Antibody replacements against a CoA-binding domain-containing protein

The target is a CoA-binding domain-containing protein: MADMETIQNLIDKALDECTIAIVGLSPRIDRPSNEVARYLREVGYRIIPVNPLEKEILGERSYSALEEIAEPIGVVNIFKRPGEVEPVVKSAILIGAKYVWMQEGIVNDGAAEIAVSEGLIAIMDRCIKKEHEARAYRLKSGI

The starting antibody Fv, numbered sequentially along each chain: VH: QITLKESGPTLVKPTQTLTLTCTFSGFRLSKTSGNASWIRQPPGKALEWLASINAFDMKKYNPSLKSRLTVTKDTSKNQVVLTMTNMDPVDTATYYCARKALQYFAYWGQGTLVTVSS VL: DIQMTQSPSSLSTSVGDRVTITCRASQDISNFFAWYQQKPGKAPKLLIYDADDLESGVASRFSGSGSGTDFTFTISSLQPEDVATYFCQQNVNGLYTFGQGTKLEIK

Predicted structure:
């Protein structure tokens, strides 16, 4: 179970999850986090905003912390500065999430090691929208 | 070759406190590494999760038993300890320690039978 | 509290037969779900995680399916070494509950 798989295989498995919590989701439509969230919702994911400054984002209740979410979370998608990632990873572990996904430009090797040591899969420096688009293109082309 | 071994009393009287120890071999517990869980199974019955502790000493307990349970990690002894208060004959079970991988119990100790009777 | 209802409670069938066991969750648990095998006197063994992913070293005759509330475990062709109790498990929110188990025997 803990054997290494290719990063592409791990990305594809993460994309098969149903529910994505988006930590650091902005209510502003011109922000990358909002664009990614809109895309994921459009293609069928359940999106749960995590932003303590907002009550609602994109028509969904916004939570102040991951720990407040009672439903299953497959992927924790992180739009936070690298130095702010570790607390999010610890919360993801506590709630039993499967993947922690640091968005494009976000790398924290220490936080990734923490996630892996607790049985989660860590994806770093990748845009979940771009990866979903790329996989969707490959699947369409192979049909 | 990670192994887990449960140890503690095999007979406990009603109302007493049970203390069980899970000792790891082939793996070193630290403040940033190592998780453990306790699961019990009455003879011929279903498994029941009791408690979990992660690398950062964060703990989760079965809500129906939370008031009776304490789980701790002792990295100096490479051990995880479960304490369960006010034991009753209904608590007679095989007690397992386990380690999670990918949020599932992938590694189990052999289990230890604890009998609670007068 | 999420309850897991497993059926049947016991099953007796012949070598080579297809075996099907079901598990129902009291609420939507997505794919936060696993199947375990337990032989008498032994600790449980993880067979299937995330509802349909086979654990390393587990025979390909074992499979799982389902999402949400209804889950199915299948042995495509029963072998003598498959005599055991099988049970399901949910792991939503870092909390765990198990089904009551299905005792599988060979006629």
């Amino acid at each position: 179970m803990a054997d290494m798989e290719t990063i592409q295989n791990l990305i594809d498995k993460a994309l098969d999850e149903c529910t994505i919590a988006i930590v650091g989701l902005s209510p502003r439509i011109d922000r990358p986090s909002n664009e990614v969230a809109r895309y994921l919702r459009e293609v069928g994911y359940r999106i749960i905003p995590v932003n303590p400054l907002e009550k609602e984002i994109l028509g969904e209740r916004s939570y102040s912390a991951l720990e407040e979410i009672a439903e299953p979370i497959g992927v924790v998608n992180i739009f936070k500065r690298p130095g702010e990632v570790e607390p999010v990873v610890k919360s993801a572990i506590l709630i039993g999430a499967k993947y922690v996904w640091m968005q494009e430009g976000i790398v924290n090797d220490g936080a990734a090691e923490i996630a892996v040591s607790e049985g989660l899969i860590a994806i770093m420096d990748r845009c979940i929208k771009k990866e979903h688009e790329a996989r969707a293109y490959r699947l369409k082309s192979g049909i | 070759q990670i192994t887990l071994k449960e140890s503690g009393p095999t007979l406990v009287k009603p109302t007493q406190t049970l203390t069980l120890t899970c000792t790891f071999s082939g793996f070193r517990l630290s403040k940033t590494s190592g998780n453990a869980s306790w699961i019990r199974q009455p003879p011929g019955k279903a498994l029941e999760w009791l408690a979990s502790i992660n690398a950062f000493d964060m703990k989760k307990y079965n809500p129906s038993l939370k008031s009776r349970l304490t789980v701790t990690k002792d990295t100096s002894k490479n051990q995880v300890v479960l304490t369960m208060t006010n034991m009753d004959p209904v608590d007679t079970a095989t007690y397992y320690c386990a380690r999670k991988a990918l949020q599932y119990f992938a590694y189990w100790g052999q289990g230890t039978l604890v009998t609670v009777s007068s | 509290d999420i309850q897991m209802t497993q059926s049947p409670s016991s099953l007796s069938t012949s070598v080579g037969d297809r075996v099907t066991i079901t598990c129902r969750a009291s609420q939507d648990i997505s794919n936060f779900f696993a199947w375990y095998q337990q032989k008498p006197g032994k600790a449980p063994k993880l067979l299937i995680y995330d509802a349909d992913d086979l654990e390393s070293g587990v025979a390909s005759r074992f499979s799982g399916s389902g999402s949400g509330t209804d889950f199915t475990f299948t042995i495509s062709s029963l072998q003598p070494e498959d005599v055991a109790t099988y049970f399901c498990q949910q792991n939503v929110n870092g909390l765990y509950t198990f089904g009551q188990g299905t005792k599988l025997e060979i006629k």

Nothing here is measured; all structures and outcomes are predicted.

Trial 1 changes light Asn31 to Ala and light Gly94 to Trp. Asn31 hydrogen-bonds to target Glu17 and Lys98, while Gly94 grazes target Leu94, Ile95 and Gly96. How does predicted affinity compare with the start?

Result: It falls far short, and the start is kept. The variant cannot be placed reliably on the target. Lost hydrogen bonds or crowding by tryptophan could be responsible.

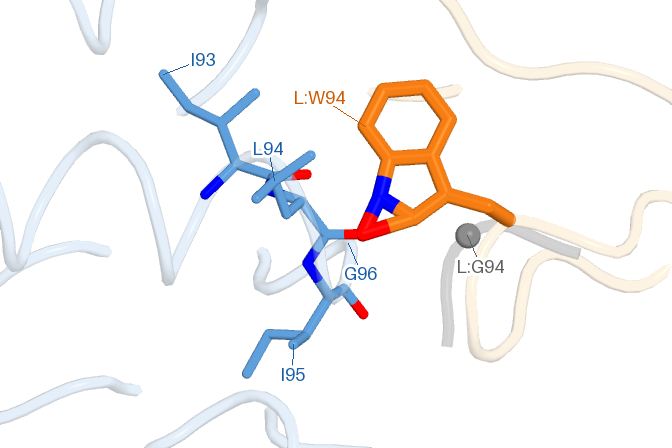
Light Gly94 to Trp beside target Leu94, Ile95 and Gly96, with the old residue gray, the new orange and the target blue. Dashes in these pictures mark polar contacts in a single prediction; the description keeps to bonds found in a majority of the models.

Trial 2 changes heavy Phe56 to Gly and light Phe32 to Ile. Phe56 rests against target Lys90 and Ile114, and Phe32 against target Pro72, Ile73, Gly74 and Lys98. Gain, loss, or no real change in binding?

Result: A large predicted loss. No dependable binding arrangement emerges. Removing both rings probably sacrifices considerable packing, though their separate effects are unknown.

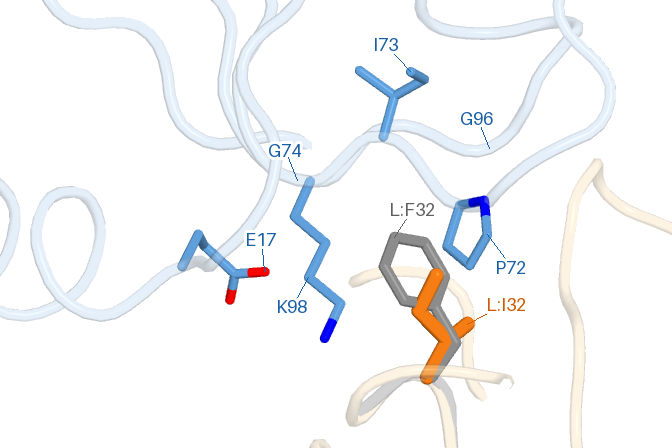
Light Phe32 to Ile, overlaid on the earlier pose, near target Pro72, Ile73 and Lys98.

Trial 3 changes heavy Asn54 to Gln in CDR-H2. The asparagine only brushes target Ile93 and Glu118. Would you call this a gain or a loss?

Result: A large predicted gain, and Gln54 is carried forward. It lies against target Ile93, and the backbone of heavy Gly34 gains a hydrogen bond to target Glu118. The extra methylene seemingly supplies the reach to meet this helix.

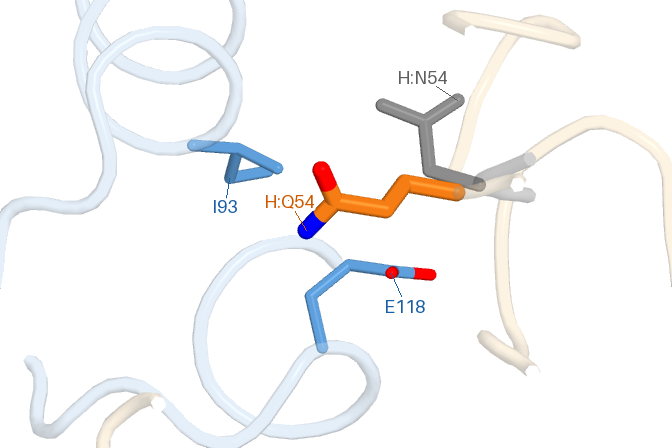
Heavy Asn54 to Gln with target Ile93 and Glu118.

Trial 4 changes light Phe32 to Tyr in CDR-L1, where the ring meets target Pro72, Ile73, Gly74 and Lys98. Does it help or hurt?

Result: It hurts predicted binding badly. Tyrosine hydrogen-bonds to the backbone of target Ile73 and Gly74, but light Ser30 loses target Pro72 and light Asn31 loses its bond to target Glu17. Accommodating the hydroxyl may displace a closely fitted loop.

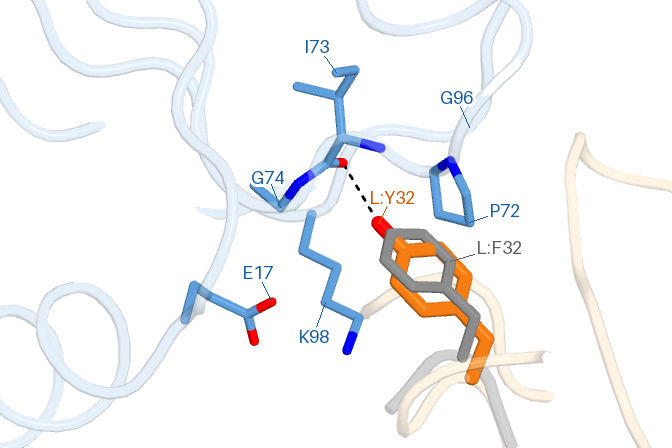
Light Phe32 to Tyr among target Pro72, Ile73, Gly74 and Lys98.

Trial 5 changes heavy Lys31 to Glu and light Asn93 to Phe. Lys31 has no stable target contact, while Asn93 hydrogen-bonds to the backbone of target Ala70. How does the variant compare with the best design so far?

Result: It is predicted to bind better, and both replacements stay. Phe93 covers target Ala70 and Glu71, and heavy Asn35 gains hydrogen bonds to target Ser117 and Glu118. The ring's broad surface may suit this loop, but Glu31, though lacking a lasting contact, could also contribute.

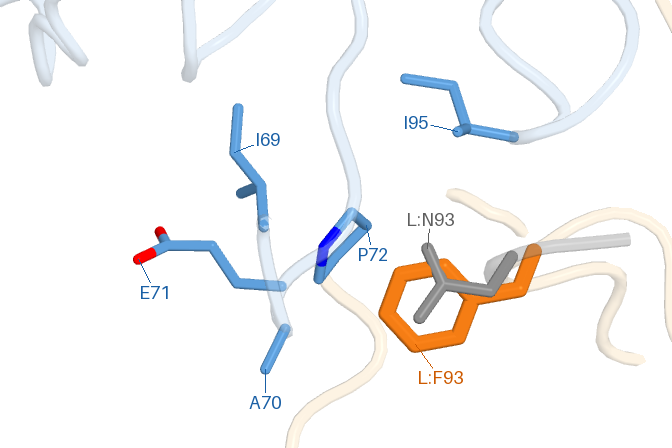
Light Asn93 to Phe beside target Ala70, Glu71 and Pro72.

Trial 6 changes heavy Leu29 to Ile and heavy Gly34 to Ala, both in CDR-H1. Leu29 has no regular target partner, and the Gly34 backbone bonds to target Glu118. Gain, loss, or no real change?

Result: A predicted gain, and both are carried forward. Their own contacts are unchanged, but heavy Gln54 now bonds to the backbone of target Ile93, and heavy Gln103 meets target Lys98. The benefit may be indirect, through loop shape.

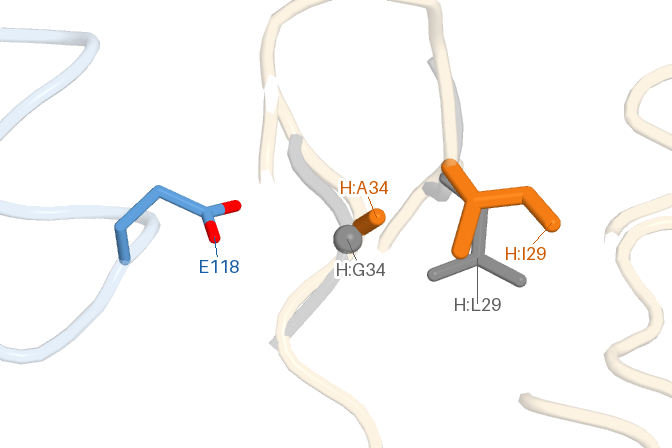
Heavy Gly34 to Ala and Leu29 to Ile with target Glu118.

Trial 7 changes light Val92 to Trp and light Gly94 to Tyr in CDR-L3. Val92 touches target Pro72, and Gly94 skims target Ile95 and Gly96. In your view, is this a gain or a loss?

Result: A large computed loss. Trp92 still touches Pro72, Tyr94 finds no steady partner, and heavy Gln103 loses its bond to target Ala97 as heavy-chain contacts rearrange. The added bulk may shift the antibody.

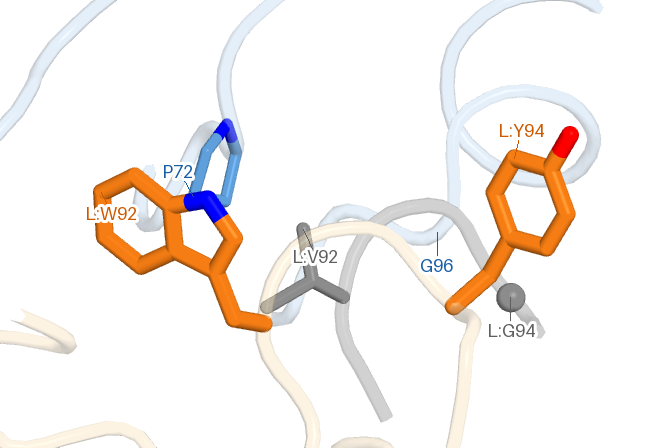
Light Val92 to Trp and Gly94 to Tyr with target Pro72 and Gly96.

Trial 8 changes heavy Lys60 to Ile and heavy Arg99 to Tyr. Lys60 lies along target Leu94 and bonds to its backbone, while Arg99 bonds to the backbone of target Ser117. Does the pair help or hurt?

Result: It hurts greatly in the prediction. Tyr99 keeps the Ser117 bond, but Ile60 loses hold of the target, and heavy Gln54 loses its bond to target Ile93. Isoleucine lacks lysine's reach and amino group, which may explain part of this.

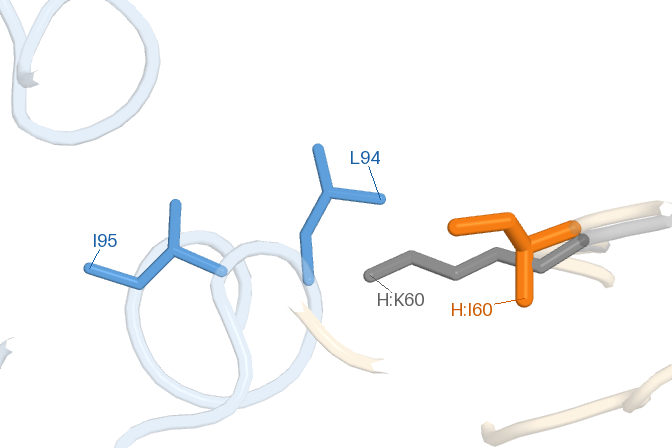
Heavy Lys60 to Ile near target Leu94 and Ile95.

Trial 9 changes light Ser30 to Phe. The serine makes only glancing contact with target Cys18 and Pro72. How does predicted affinity compare with the best design so far?

Result: It matches closely, and Ser30 stays. Phe30 settles against both residues, but light Phe32 loses target Ile73, so the effects may cancel.

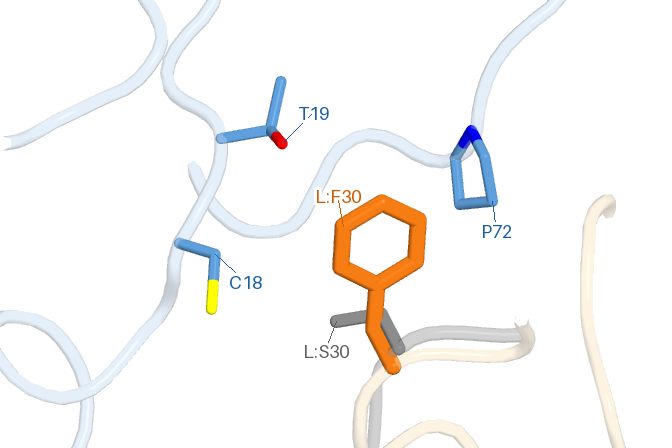
Light Ser30 to Phe with target Cys18, Thr19 and Pro72.

Trial 10 changes heavy Thr32 to Met and light Asp50 to Met. Thr32 contacts target Ile114. Asp50 forms a salt bridge with target Lys98 but sits near the like-charged target Glu17. Gain, loss, or no real change?

Result: A large predicted loss. Met32 has no stable contact, and Met50 touches Lys98 without pairing charges. Losing the bridge and the Ile114 contact probably outweighs any relief from repulsion.

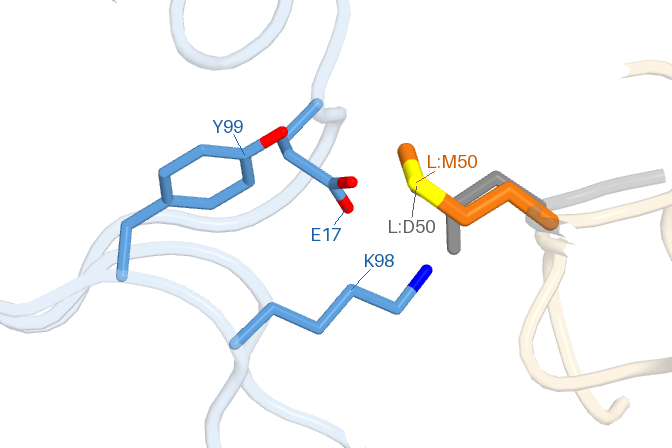
Light Asp50 to Met with target Glu17, Lys98 and Tyr99.

Trial 11 changes heavy Ala34 to Tyr and light Phe32 to Trp. The Ala34 backbone bonds to target Glu118, and Phe32 sits against target Pro72, Ile73 and Lys98. Would you expect a gain or a loss?

Result: A large modelled loss. Both positions keep their contacts and Trp32 adds target Gly96, yet heavy Gln54 and Gln103 lose interactions. One or both larger rings may disturb the wider fit.

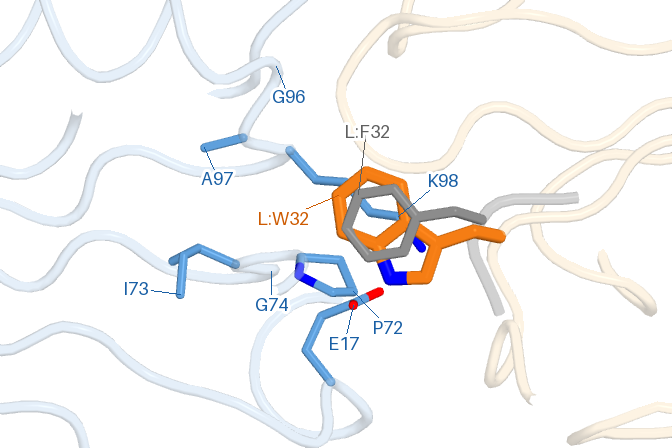
Light Phe32 to Trp among target Pro72, Ile73, Gly96 and Lys98.

Trial 12 changes light Asn31 to Trp. The asparagine side chain hydrogen-bonds to target Glu17 and Lys98. Does this help or hurt?

Result: It sharply hurts predicted binding. Trp31 leans on target Cys18 and keeps a backbone bond to Lys98, but both side-chain bonds vanish. A small amide that donates and accepts hydrogen bonds apparently suits this charged pair better.

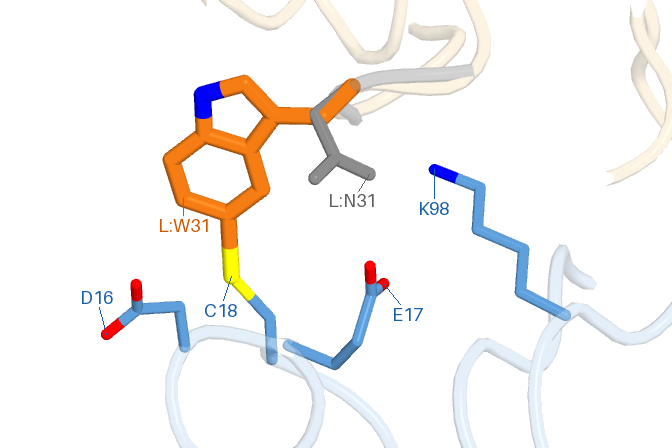
Light Asn31 to Trp beside target Glu17, Cys18 and Lys98.

Trial 13 changes heavy Thr32 to Asp and heavy Ala34 to Lys. Thr32 touches target Ile114, and the Ala34 backbone bonds to target Glu118. How does the variant compare with the best design so far?

Result: Its predicted affinity falls far short. Lys34 reaches target Ser117, but both old contacts disappear, as do hydrogen bonds from heavy Asn35, Gln54 and Gln103. Charge or extra length may fit poorly against this helix.

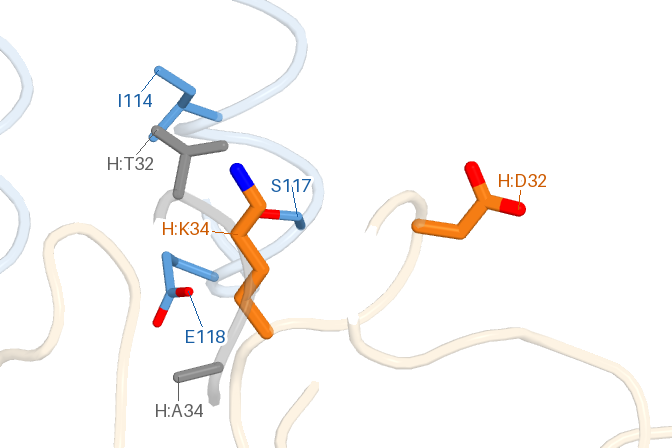
Heavy Ala34 to Lys and Thr32 to Asp with target Ile114, Ser117 and Glu118.

Trial 14 changes heavy Ala34 to Gly and heavy Gln54 to Asn. The Ala34 backbone bonds to target Glu118, while Gln54 touches target Ile93 and bonds to its backbone. Gain, loss, or no real change?

Result: A predicted loss, so Ala34 and Gln54 stay. Asn54 bonds instead to target Ser117 and Glu118, Gly34 loses its bond, and heavy Thr32 moves from target Ile114 to Glu113 and Val116. The loops appear to slide into a less favorable position.

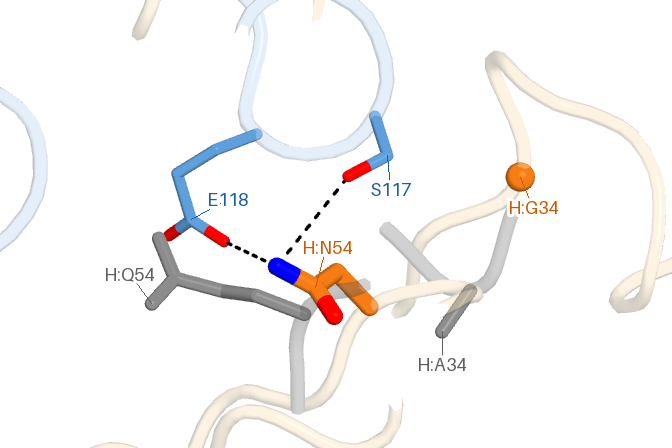
Heavy Gln54 to Asn and Ala34 to Gly near target Ser117 and Glu118, with the old binder overlaid on the new pose.

The best design overall comes from trial 6 and is predicted to bind far better than the start: VH: QITLKESGPTLVKPTQTLTLTCTFSGFRISETSANASWIRQPPGKALEWLASIQAFDMKKYNPSLKSRLTVTKDTSKNQVVLTMTNMDPVDTATYYCARKALQYFAYWGQGTLVTVSS VL: DIQMTQSPSSLSTSVGDRVTITCRASQDISNFFAWYQQKPGKAPKLLIYDADDLESGVASRFSGSGSGTDFTFTISSLQPEDVATYFCQQNVFGLYTFGQGTKLEIK

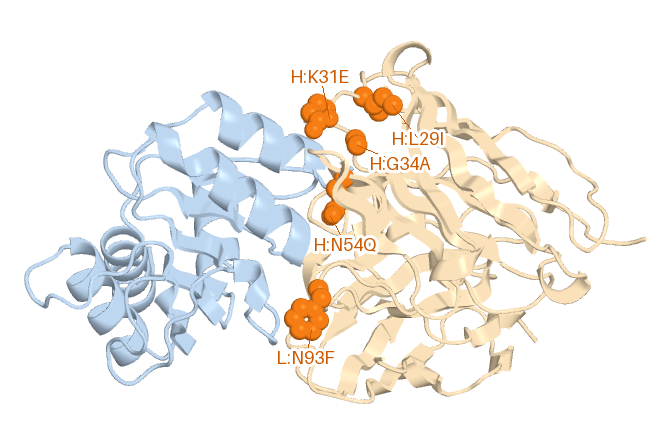
The final complex, with the target pale blue, the binder pale orange and side chains that differ from the start as orange spheres.

On the heavy chain, the predictions favor glutamine at 54, long enough to reach target Ile93. Nonpolar Phe56 and Met58 and the long Lys60 cover the same helix, while Leu102 and Gln103 bond to the backbone of target Gly119. Compact Thr32 and Ala34, with polar Asn35, appear to suit target Ile114, Ser117 and Glu118.

On the light chain, they favor a small amide at 31 and probably an acid at 50 for target Lys98, plus an unsubstituted phenyl ring at 32 against target Pro72. Light Phe93 and heavy Glu31 are favored as a pair, as are heavy Ile29 and Ala34.

The predictions argue against tyrosine at light 32 and tryptophan at light 31. Less certainly, because those replacements come in pairs, they discourage bulk at light 92, light 94 and heavy 34, and nonpolar substitutes for light Asp50 or heavy Lys60. A new contact tends to be favored when the surrounding hydrogen bonds survive.